# Side-chain replacements in a minibinder against a cyclophilin-like fold protein

The binder covers a patch of strands and adjoining loops on a cyclophilin-like fold protein from an uncultured Cohaesibacter species. The strands present a tryptophan, a cysteine and an aspartate, while the loops add aromatic side chains and stretches rich in glycine, proline and serine. All structures and binding effects described here are computed predictions rather than measurements.

Target sequence, possibly one domain of the protein: MANETRITLTVRDAVINAVLDDSSTSGDLLSRLPLTLDLQGYEFDFCGVMPVALAYDESEATVGWKDGDIAFGPGANWFTILYGGQEQSGSSGPLVKFGRITDPLSRLDQLPRSISVTINRAD

Starting binder sequence, 82 residues: SAMEKLQKLALEVRGELGISDAMHFAVKASELLKKMEEKGKSEEEIEEVLEEAAILFIEMVKNGDEKAKELLDVIEEIVVGN

Predicted starting complex, target first:
């Protein structure tokens, strides 16, 4: 991604680094920062509900993910941080993948199952 | 609101079935919601249809009924296809 934007995901004392791509979905999320979301931990991700739908191109809503992806789930307006399960994800979707975690994913494994995440630019 | 009901139901589906089935339900349910709104259905009617759809979807998937993936399309045809 030529024009990635650096962001942070802050959970209590932990600051987790990530980037967003230059998609319309990324731009929409950036326009709403700082944003605090309540996420629930599942087998493969931390997921919660966005207060509003993020903009997206329908062609960007595709099946599957890579471990580390940050994605928007259309329909129910999910925000998700995917830390596992990419090998089993091939028919799971659709999700709009618009960012990725840049720190080691093991940092996510140590978080509690219910977290409050503040998303902000890394500047 | 009907969207708030949908979001709650999608989380219930996720808890019962897992992320893949919940993503399918969420997308199809949002399509159904939009079609019902376009046809002027009341918010209460939309919420009732969505709740029944979630219950049936969960039951069908748990019973291994492969027609579960078609359920929301069938419901849409029944409630807005006329």
């Amino acid at each position: 991604m030529a024009n990635e934007t650096r962001i942070t995901l802050t959970v209590r004392d932990a600051v987790i680094n990530a980037v967003l791509d230059d998609s319309s979905t990324s731009g929409d999320l950036l326009s709403r920062l700082p944003l605090t979301l309540d996420l629930q931990g599942y087998e493969f991700d931390f997921c919660g509900v966005m207060p509003v739908a993020l903009a997206y191109d329908e062609s960007e809503a595709t099946v599957g993910w890579k471990d580390g992806d940050i994605a928007f789930g259309p329909g129910a307006n999910w925000f998700t941080i995917l830390y596992g399960g990419q090998e089993q994800s091939g028919s799971s979707g659709p999700l709009v993948k618009f960012g990725r975690i840049t720190d080691p994913l093991s940092r996510l494994d140590q978080l509690p199952r219910s977290i409050s995440v503040t998303i902000n630019r890394a500047d | 609101s009907a969207m708030e009901k949908l979001q709650k139901l999608a989380l219930e589906v996720r808890g019962e079935l897992g992320i893949s089935d919940a993503m399918h339900f969420a997308v199809k349910a949002s399509e159904l919601l939009k079609k019902m709104e376009e046809k002027g259905k009341s918010e209460e009617e939309i919420e009732e249809v969505l709740e029944e759809a979630a219950i049936l979807f969960i039951e069908m998937v748990k019973n291994g009924d492969e027609k579960a993936k078609e359920l929301l399309d069938v419901i849409e045809e029944i409630v807005v296809g006329n």

In the starting model, binder helix 1 lays Leu6 and Gln7 against target Ala76, and Leu11 and Arg14 against target Trp78. Binder helix 2 runs along the target loops around Gly75 and Gly93. Each design is made from, and compared with, the best sequence so far, called the parent sequence. Target residues are labelled as such, and all others belong to the binder.

## 1. Phenylalanine in place of Leu6, glycine in place of Arg14

This double variant, modelled in complex with the target, is seemingly a weaker binder. In the parent sequence, Leu6 rests on target Ala76, while Arg14 lies against target Tyr42 and Trp78 and forms a salt bridge with target Asp45. The variant cannot be placed reliably, so its contacts are unknown. Glycine removes the bridging side chain and tends to destabilize helices, but the two replacements are not separated here.

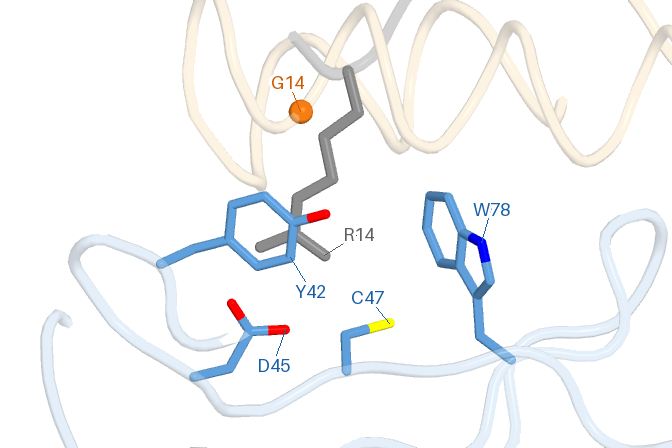
Glycine in place of Arg14 near target Tyr42, Asp45, Cys47 and Trp78, with the old side chain gray, the new residue orange and target residues blue. In every panel, a dashed line is a polar contact in that particular model; the description keeps to bonds found in a majority of the models.

## 2. Arginine in place of Leu11, threonine in place of Arg14

With these replacements, predicted binding deteriorates sharply versus the parent sequence. Both original side chains touch target Trp78, and again no trustworthy bound arrangement emerges. Threonine is probably too short to reach the partners of Arg14, and Arg11 brings charge to a hydrophobic contact; either could be responsible. The starting sequence remains the parent.

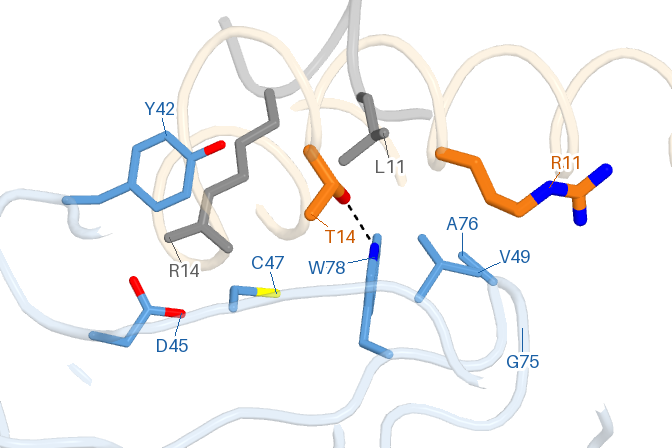
Arginine in place of Leu11 and threonine in place of Arg14, with target residues including Tyr42, Asp45, Val49 and Trp78.

## 3. Histidine in place of Arg14

With the parent sequence as the baseline, histidine in place of Arg14 greatly raises predicted affinity. His14 keeps the contacts with target Tyr42 and Trp78, adds target Cys47, and exchanges the salt bridge to target Asp45 for a hydrogen bond. A compact ring with polar nitrogens appears to suit a site that is both aromatic and acidic. Elsewhere, Met3 meets target Ala76, Leu11 meets target Val49, and Ser20 hydrogen-bonds to target Ser92. His14 is carried forward.

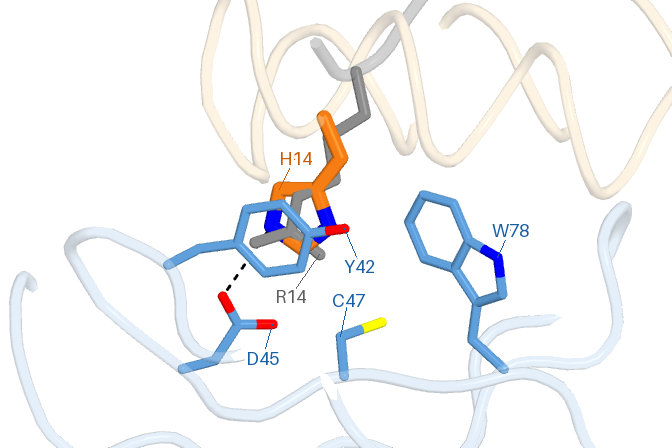
Histidine in place of Arg14, among target Tyr42, Asp45, Cys47 and Trp78.

## 4. Leucine in place of Asp21

Leucine in place of Asp21, in helix 2, is predicted to be affinity-enhancing. Asp21 has no persistent target contact, and Leu21 only grazes target Ser92, so direct packing explains little. The benefit may be indirect: Ile19 now lies against target Trp78 and Leu82, and Ser20 bonds to the backbone of target Ser92, although Leu11 leaves target Val49. Leu21 joins His14 in the parent sequence.

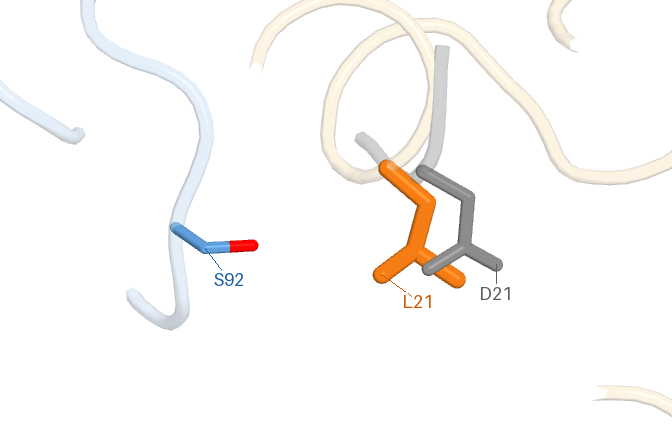
Leucine in place of Asp21, beside target Ser92.

## 5. Glutamine in place of Met3, tyrosine in place of Ser30

The binder is altered at position 3 in helix 1 and position 30 in helix 2. Its modelled grip on the target is thereby greatly loosened. Gln3 trades methionine's contact with target Ala76 for a hydrogen bond to the backbone of target Gly75, a residue that Tyr30 touches as serine did. Leu6 loses its packing against target Ala76, and Gln7 its hydrogen bond there. Added polarity or added bulk may unseat helix 1 from this loop, and neither replacement is kept.

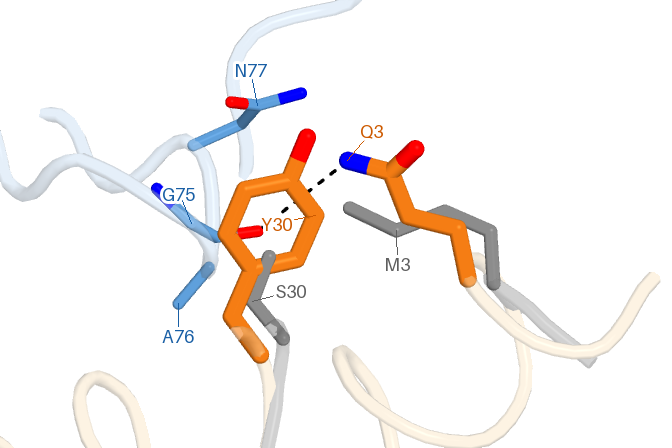
Glutamine in place of Met3 and tyrosine in place of Ser30, with target Gly75, Ala76 and Asn77.

## 6. Methionine in place of His14

The Met14 variant, modelled on the target, is seemingly a much weaker binder. Methionine still reaches target Tyr42, Cys47 and Trp78, but the hydrogen bond to target Asp45 disappears, and Ile19 parts from target Trp78. Hydrophobic packing alone appears insufficient here, perhaps because it covers a carboxylate without supplying a polar partner.

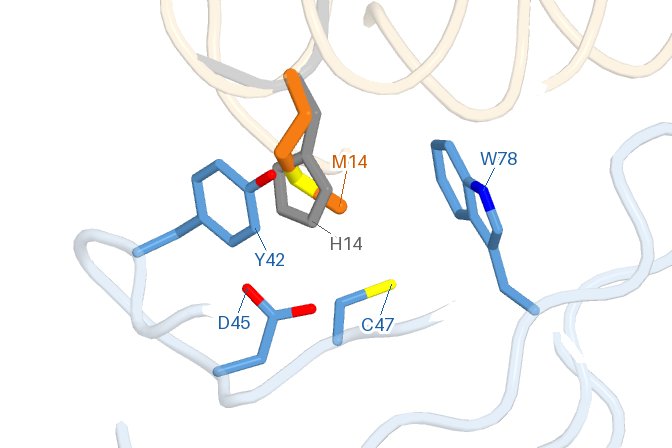
Methionine in place of His14, among target Tyr42, Asp45, Cys47 and Trp78.

## 7. Phenylalanine in place of Met23

With phenylalanine in place of Met23, computed binding deteriorates versus the parent sequence. From helix 2, methionine contacts target Gly73, Pro74, Trp78, Gly93 and Leu95; phenylalanine gives up the first two and adds target Ser92. Gln7 gains a bond to the backbone of target Met50, but Ile19 loses target Trp78 and Leu82. The rigid ring may be too bulky to let the neighbouring part of helix 2 settle.

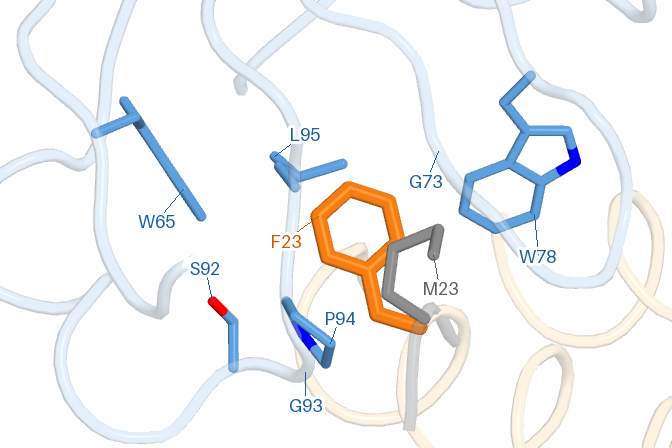
Phenylalanine in place of Met23, with target residues including Trp78, Ser92, Gly93 and Leu95.

## 8. Valine in place of Ala26

Relative to the parent sequence, valine in place of Ala26 lowers predicted affinity. Ala26, in helix 2, only brushes target Pro74, Gly75 and Ala76, whereas valine presses on the latter two. Meanwhile Met3 and Leu6 lose target Ala76, and Gln7 loses target Val49. The branched side chain plausibly acts as a wedge, gaining local contact at the expense of helix 1.

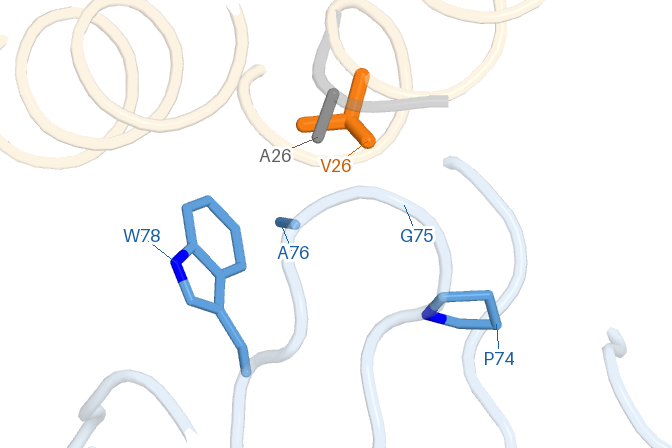
Valine in place of Ala26, with target Pro74, Gly75, Ala76 and Trp78.

## 9. Lysine in place of Leu6

Lysine in place of Leu6 is computed to be strongly affinity-reducing. Leucine's nonpolar contact with target Ala76 gives way to a hydrogen bond with the backbone of target Gly75. Met3 also leaves target Ala76, and Gln7 loses both its bond to that residue's backbone and its contact with target Val49. The new bond apparently cannot repay the cost of putting a charge into this small hydrophobic cluster.

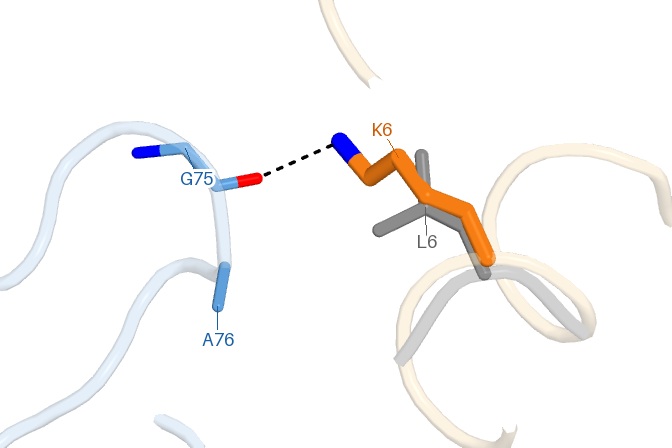
Lysine in place of Leu6, beside target Gly75 and Ala76.

## 10. Leucine in place of Ile19

The binder receives leucine in place of Ile19, and its predicted grip is thereby loosened. Both isomers reach from helix 2 to target Trp65, Trp78 and Leu82, but only isoleucine also touches target Asp45. The bond from Ser20 to the backbone of target Ser92 is lost too. Since size and hydrophobicity hardly change, the position of the branch probably matters.

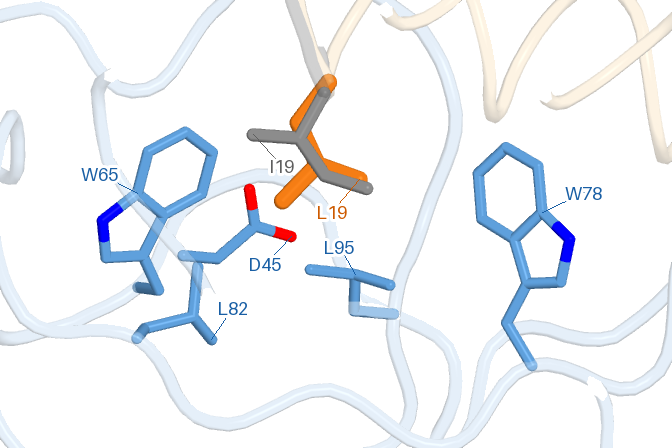
Leucine in place of Ile19, with target Asp45, Trp65, Trp78, Leu82 and Leu95.

## 11. Glutamine in place of His14

Modelled in the complex, the Gln14 variant appears to be a much weaker binder. Glutamine preserves the hydrogen bond to target Asp45 and the contacts with target Tyr42 and Trp78, but misses target Cys47. Ile19 also withdraws from target Trp78 and Leu82. The hydrogen bond alone thus seems insufficient, and histidine's flat ring may supply a fit that a flexible amide cannot.

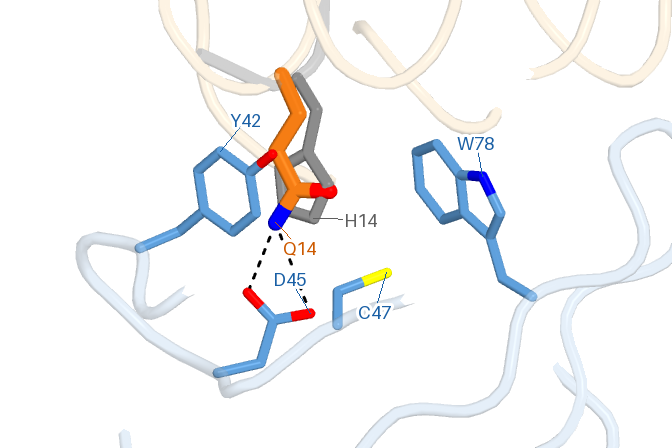
Glutamine in place of His14, among target Tyr42, Asp45, Cys47 and Trp78.

## 12. Aspartate in place of Ser20

With aspartate in place of Ser20, predicted binding holds about steady. Serine hydrogen-bonds to target Ser91 and the backbone of target Ser92. Aspartate does the same, while also bonding to the backbone of target Gly93 and touching target Trp65. The cost of stripping water from a carboxylate may offset these additions. The parent sequence keeps Ser20.

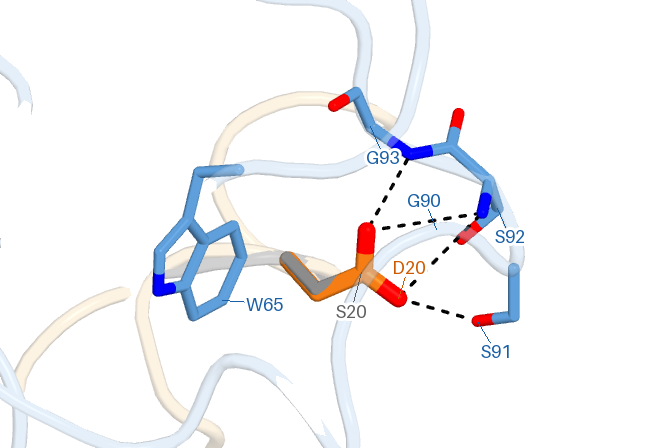
Aspartate in place of Ser20, with target Trp65 and the target segment from Gly90 to Gly93.

## 13. Phenylalanine in place of Leu6

Phenylalanine in place of Leu6 keeps computed affinity near that of the parent sequence. The ring retains target Ala76 and extends to target Gly75, while Met3 and Gln7 lose their packing against target Ala76, in what looks like an even exchange. This tolerance suggests that Gly14 is the main liability in design 1, although the backgrounds differ. Leu6 stays.

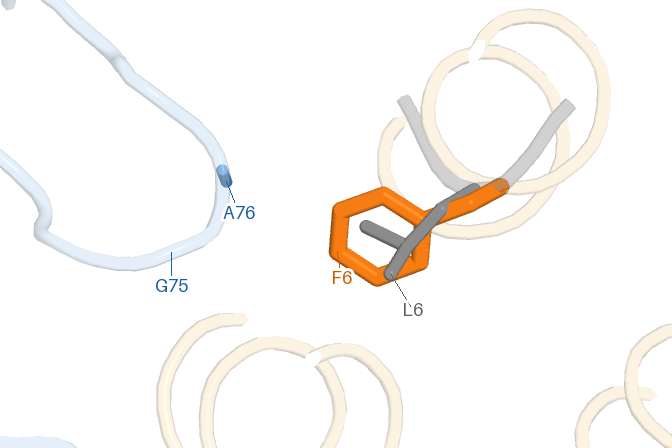
Phenylalanine in place of Leu6, beside target Gly75 and Ala76.

## 14. Methionine in place of Leu11, threonine in place of Met23

Together, these replacements are predicted to be affinity-enhancing. Met11 keeps leucine's contact with target Trp78 and also reaches target Tyr42. Thr23 relinquishes target Gly73 and Pro74, stays against target Trp78, Gly93 and Leu95, and hydrogen-bonds to the backbone of target Gly93.

Nearby, Ser20 exchanges its bond to the backbone of target Ser92 for a main-chain bond with target Gly93, and Val27 meets target Pro74. Fuller coverage of the aromatic residues and a closer fit to the loop could both contribute, so neither replacement takes sole credit. Both are carried forward.

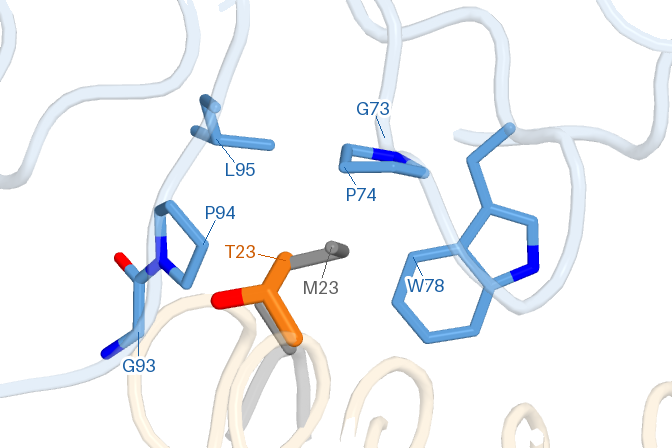
Threonine in place of Met23, with target residues including Pro74, Trp78, Gly93 and Leu95.

## 15. Tyrosine in place of His14

The binder is given tyrosine in place of His14. Its modelled hold on the target is thereby greatly loosened. Like histidine, tyrosine contacts target Tyr42, Cys47 and Trp78 and hydrogen-bonds to target Asp45, against which it now also presses. However, Ile19 loses target Asp45 and Trp78, and Ser20 loses target Trp65. The larger ring probably crowds out the start of helix 2.

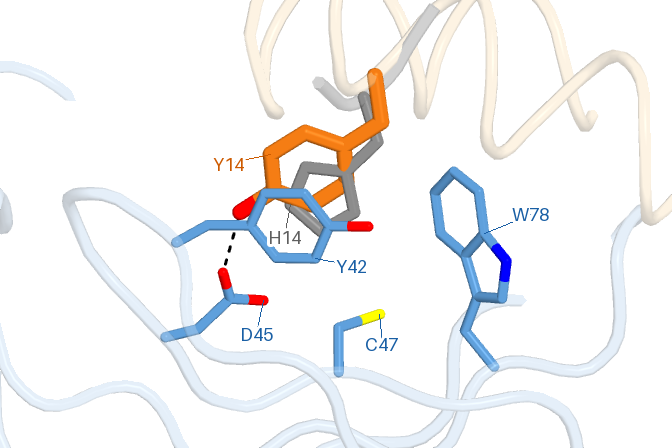
Tyrosine in place of His14, among target Tyr42, Asp45, Cys47 and Trp78.

## 16. Aspartate in place of Leu21, alanine in place of Thr23

This double variant, modelled with the target, is seemingly no different as a binder. Asp21 hydrogen-bonds to target Ser92, which leucine only skims. Ala23 keeps target Gly93 and Leu95 but lacks threonine's hydrogen bond and its contact with target Trp78. The effects may cancel or may both be small; either way, the advantage of Leu21 in design 4 may depend on context. The parent sequence is unchanged.

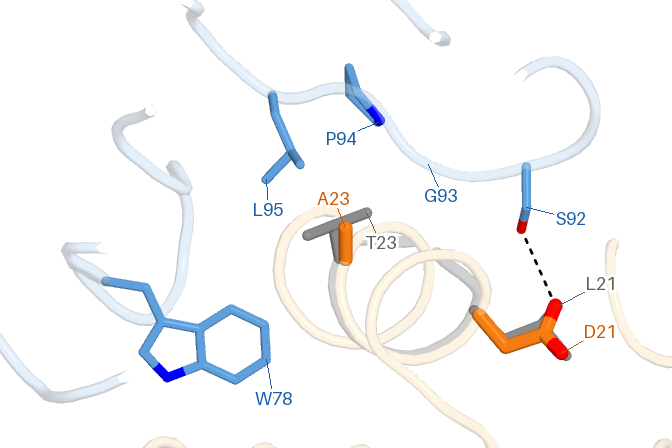
Aspartate in place of Leu21 and alanine in place of Thr23, with target Trp78, Ser92, Gly93, Pro94 and Leu95.

## 17. Glutamine in place of Lys69

With glutamine in place of Lys69, expected binding holds roughly steady versus the parent sequence. Lysine reaches from helix 4 to hydrogen-bond with the backbone of target Ser91, whereas glutamine makes only glancing contact with target Ser91 and Ser92. This peripheral bond seems to be worth little, perhaps because water competes for it. Lys69 is retained.

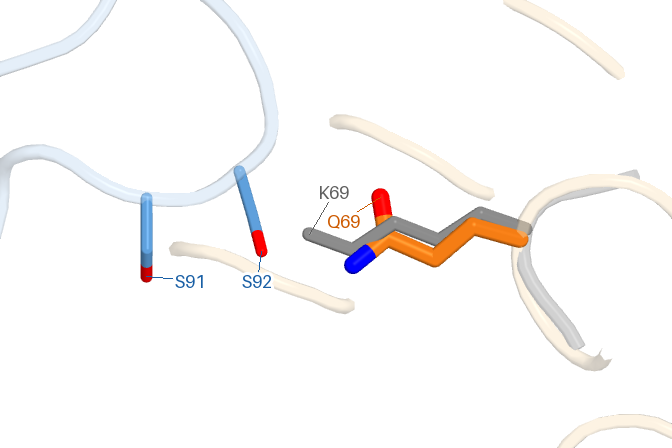
Glutamine in place of Lys69, beside target Ser91 and Ser92.

## 18. Arginine in place of Leu21

Against the parent sequence, arginine in place of Leu21 leaves predicted affinity near baseline. Leucine's faint touch on target Ser92 is lost, and arginine finds no lasting partner. Elsewhere, Gln7 gains target Val49 and Met11 gains target Gly48, while Ser20 loses target Trp65. Position 21 probably faces mostly solvent, where a charge is easily accommodated. The replacement is not adopted.

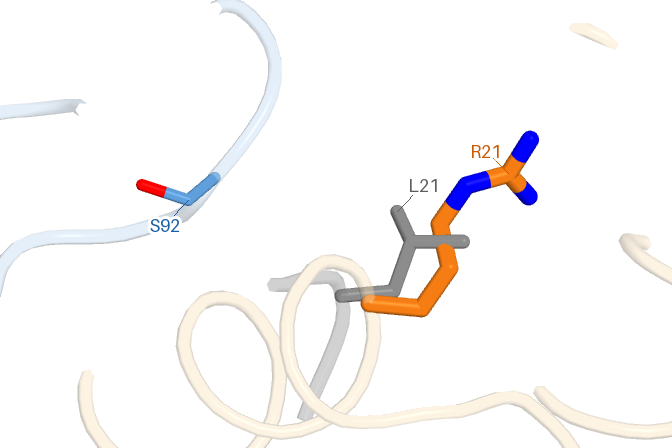
Arginine in place of Leu21, beside target Ser92.

## 19. Leucine in place of Ala26, arginine in place of Lys69

This pair of replacements is predicted to be strongly affinity-reducing. Each keeps its predecessor's partners: Leu26 lies on target Gly75 and Ala76, and Arg69 bonds to the backbone of target Ser91. Yet Met3 and Leu6 lose target Ala76, as they do with valine in design 8. The resemblance points to excess bulk at position 26, although a contribution from Arg69 cannot be excluded. Neither is kept.

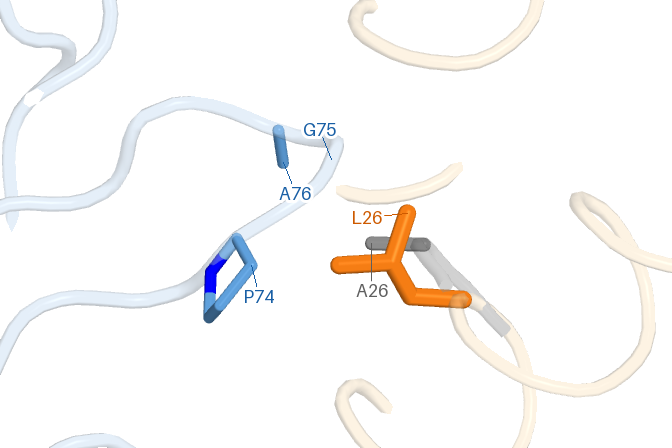
Leucine in place of Ala26, with target Pro74, Gly75 and Ala76.

## The final sequence and what the predictions favor

Design 14 is the best overall and is predicted to bind far better than the starting sequence, with a confidently modelled interface. It differs from the start by carrying Met11, His14, Leu21 and Thr23.

Final binder sequence: SAMEKLQKLAMEVHGELGISLATHFAVKASELLKKMEEKGKSEEEIEEVLEEAAILFIEMVKNGDEKAKELLDVIEEIVVGN

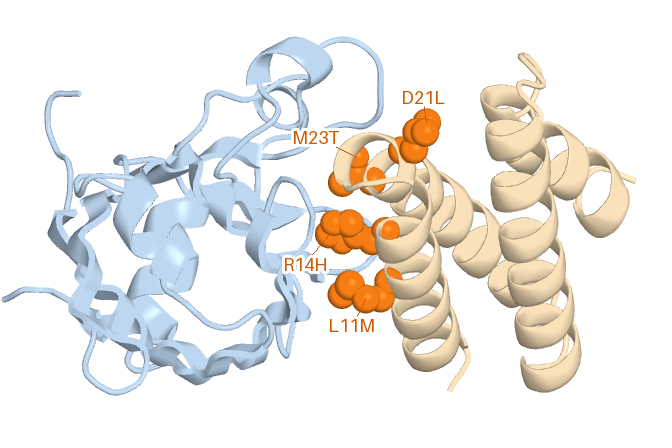
The whole final complex, with the target pale blue, the binder pale orange and the side chains that differ from the start as orange spheres.

The predictions favor a binder that surrounds target Trp78, here with Ala10, Met11, His14, Ile19, Ala22 and Thr23. The clearest preference is for histidine at position 14, which combines a hydrogen bond to target Asp45 with compact packing against target Tyr42, Cys47 and Trp78. Arginine, methionine, glutamine and tyrosine all fall well short. Beside it, isoleucine is preferred to leucine at position 19.

At target Gly75 and Ala76, the models favor a hydrophobic side chain at position 6, either leucine or phenylalanine, and a small one at position 26, accompanied by Met3, Ser30 and the hydrogen bond from Gln7. Along target Gly93 and Leu95, they favor threonine at position 23 together with methionine at position 11, though alanine at 23 is tolerated alongside Asp21. The edge is more permissive, accepting aspartate at position 20, arginine at 21 and glutamine at 69.

The predictions argue against lysine at position 6, phenylalanine at 23, added bulk at 26, and the pairing of Gln3 with Tyr30. More generally, they disfavor gaining a local contact at the price of pulling Ile19 from target Trp78 or lifting Leu6 from target Ala76.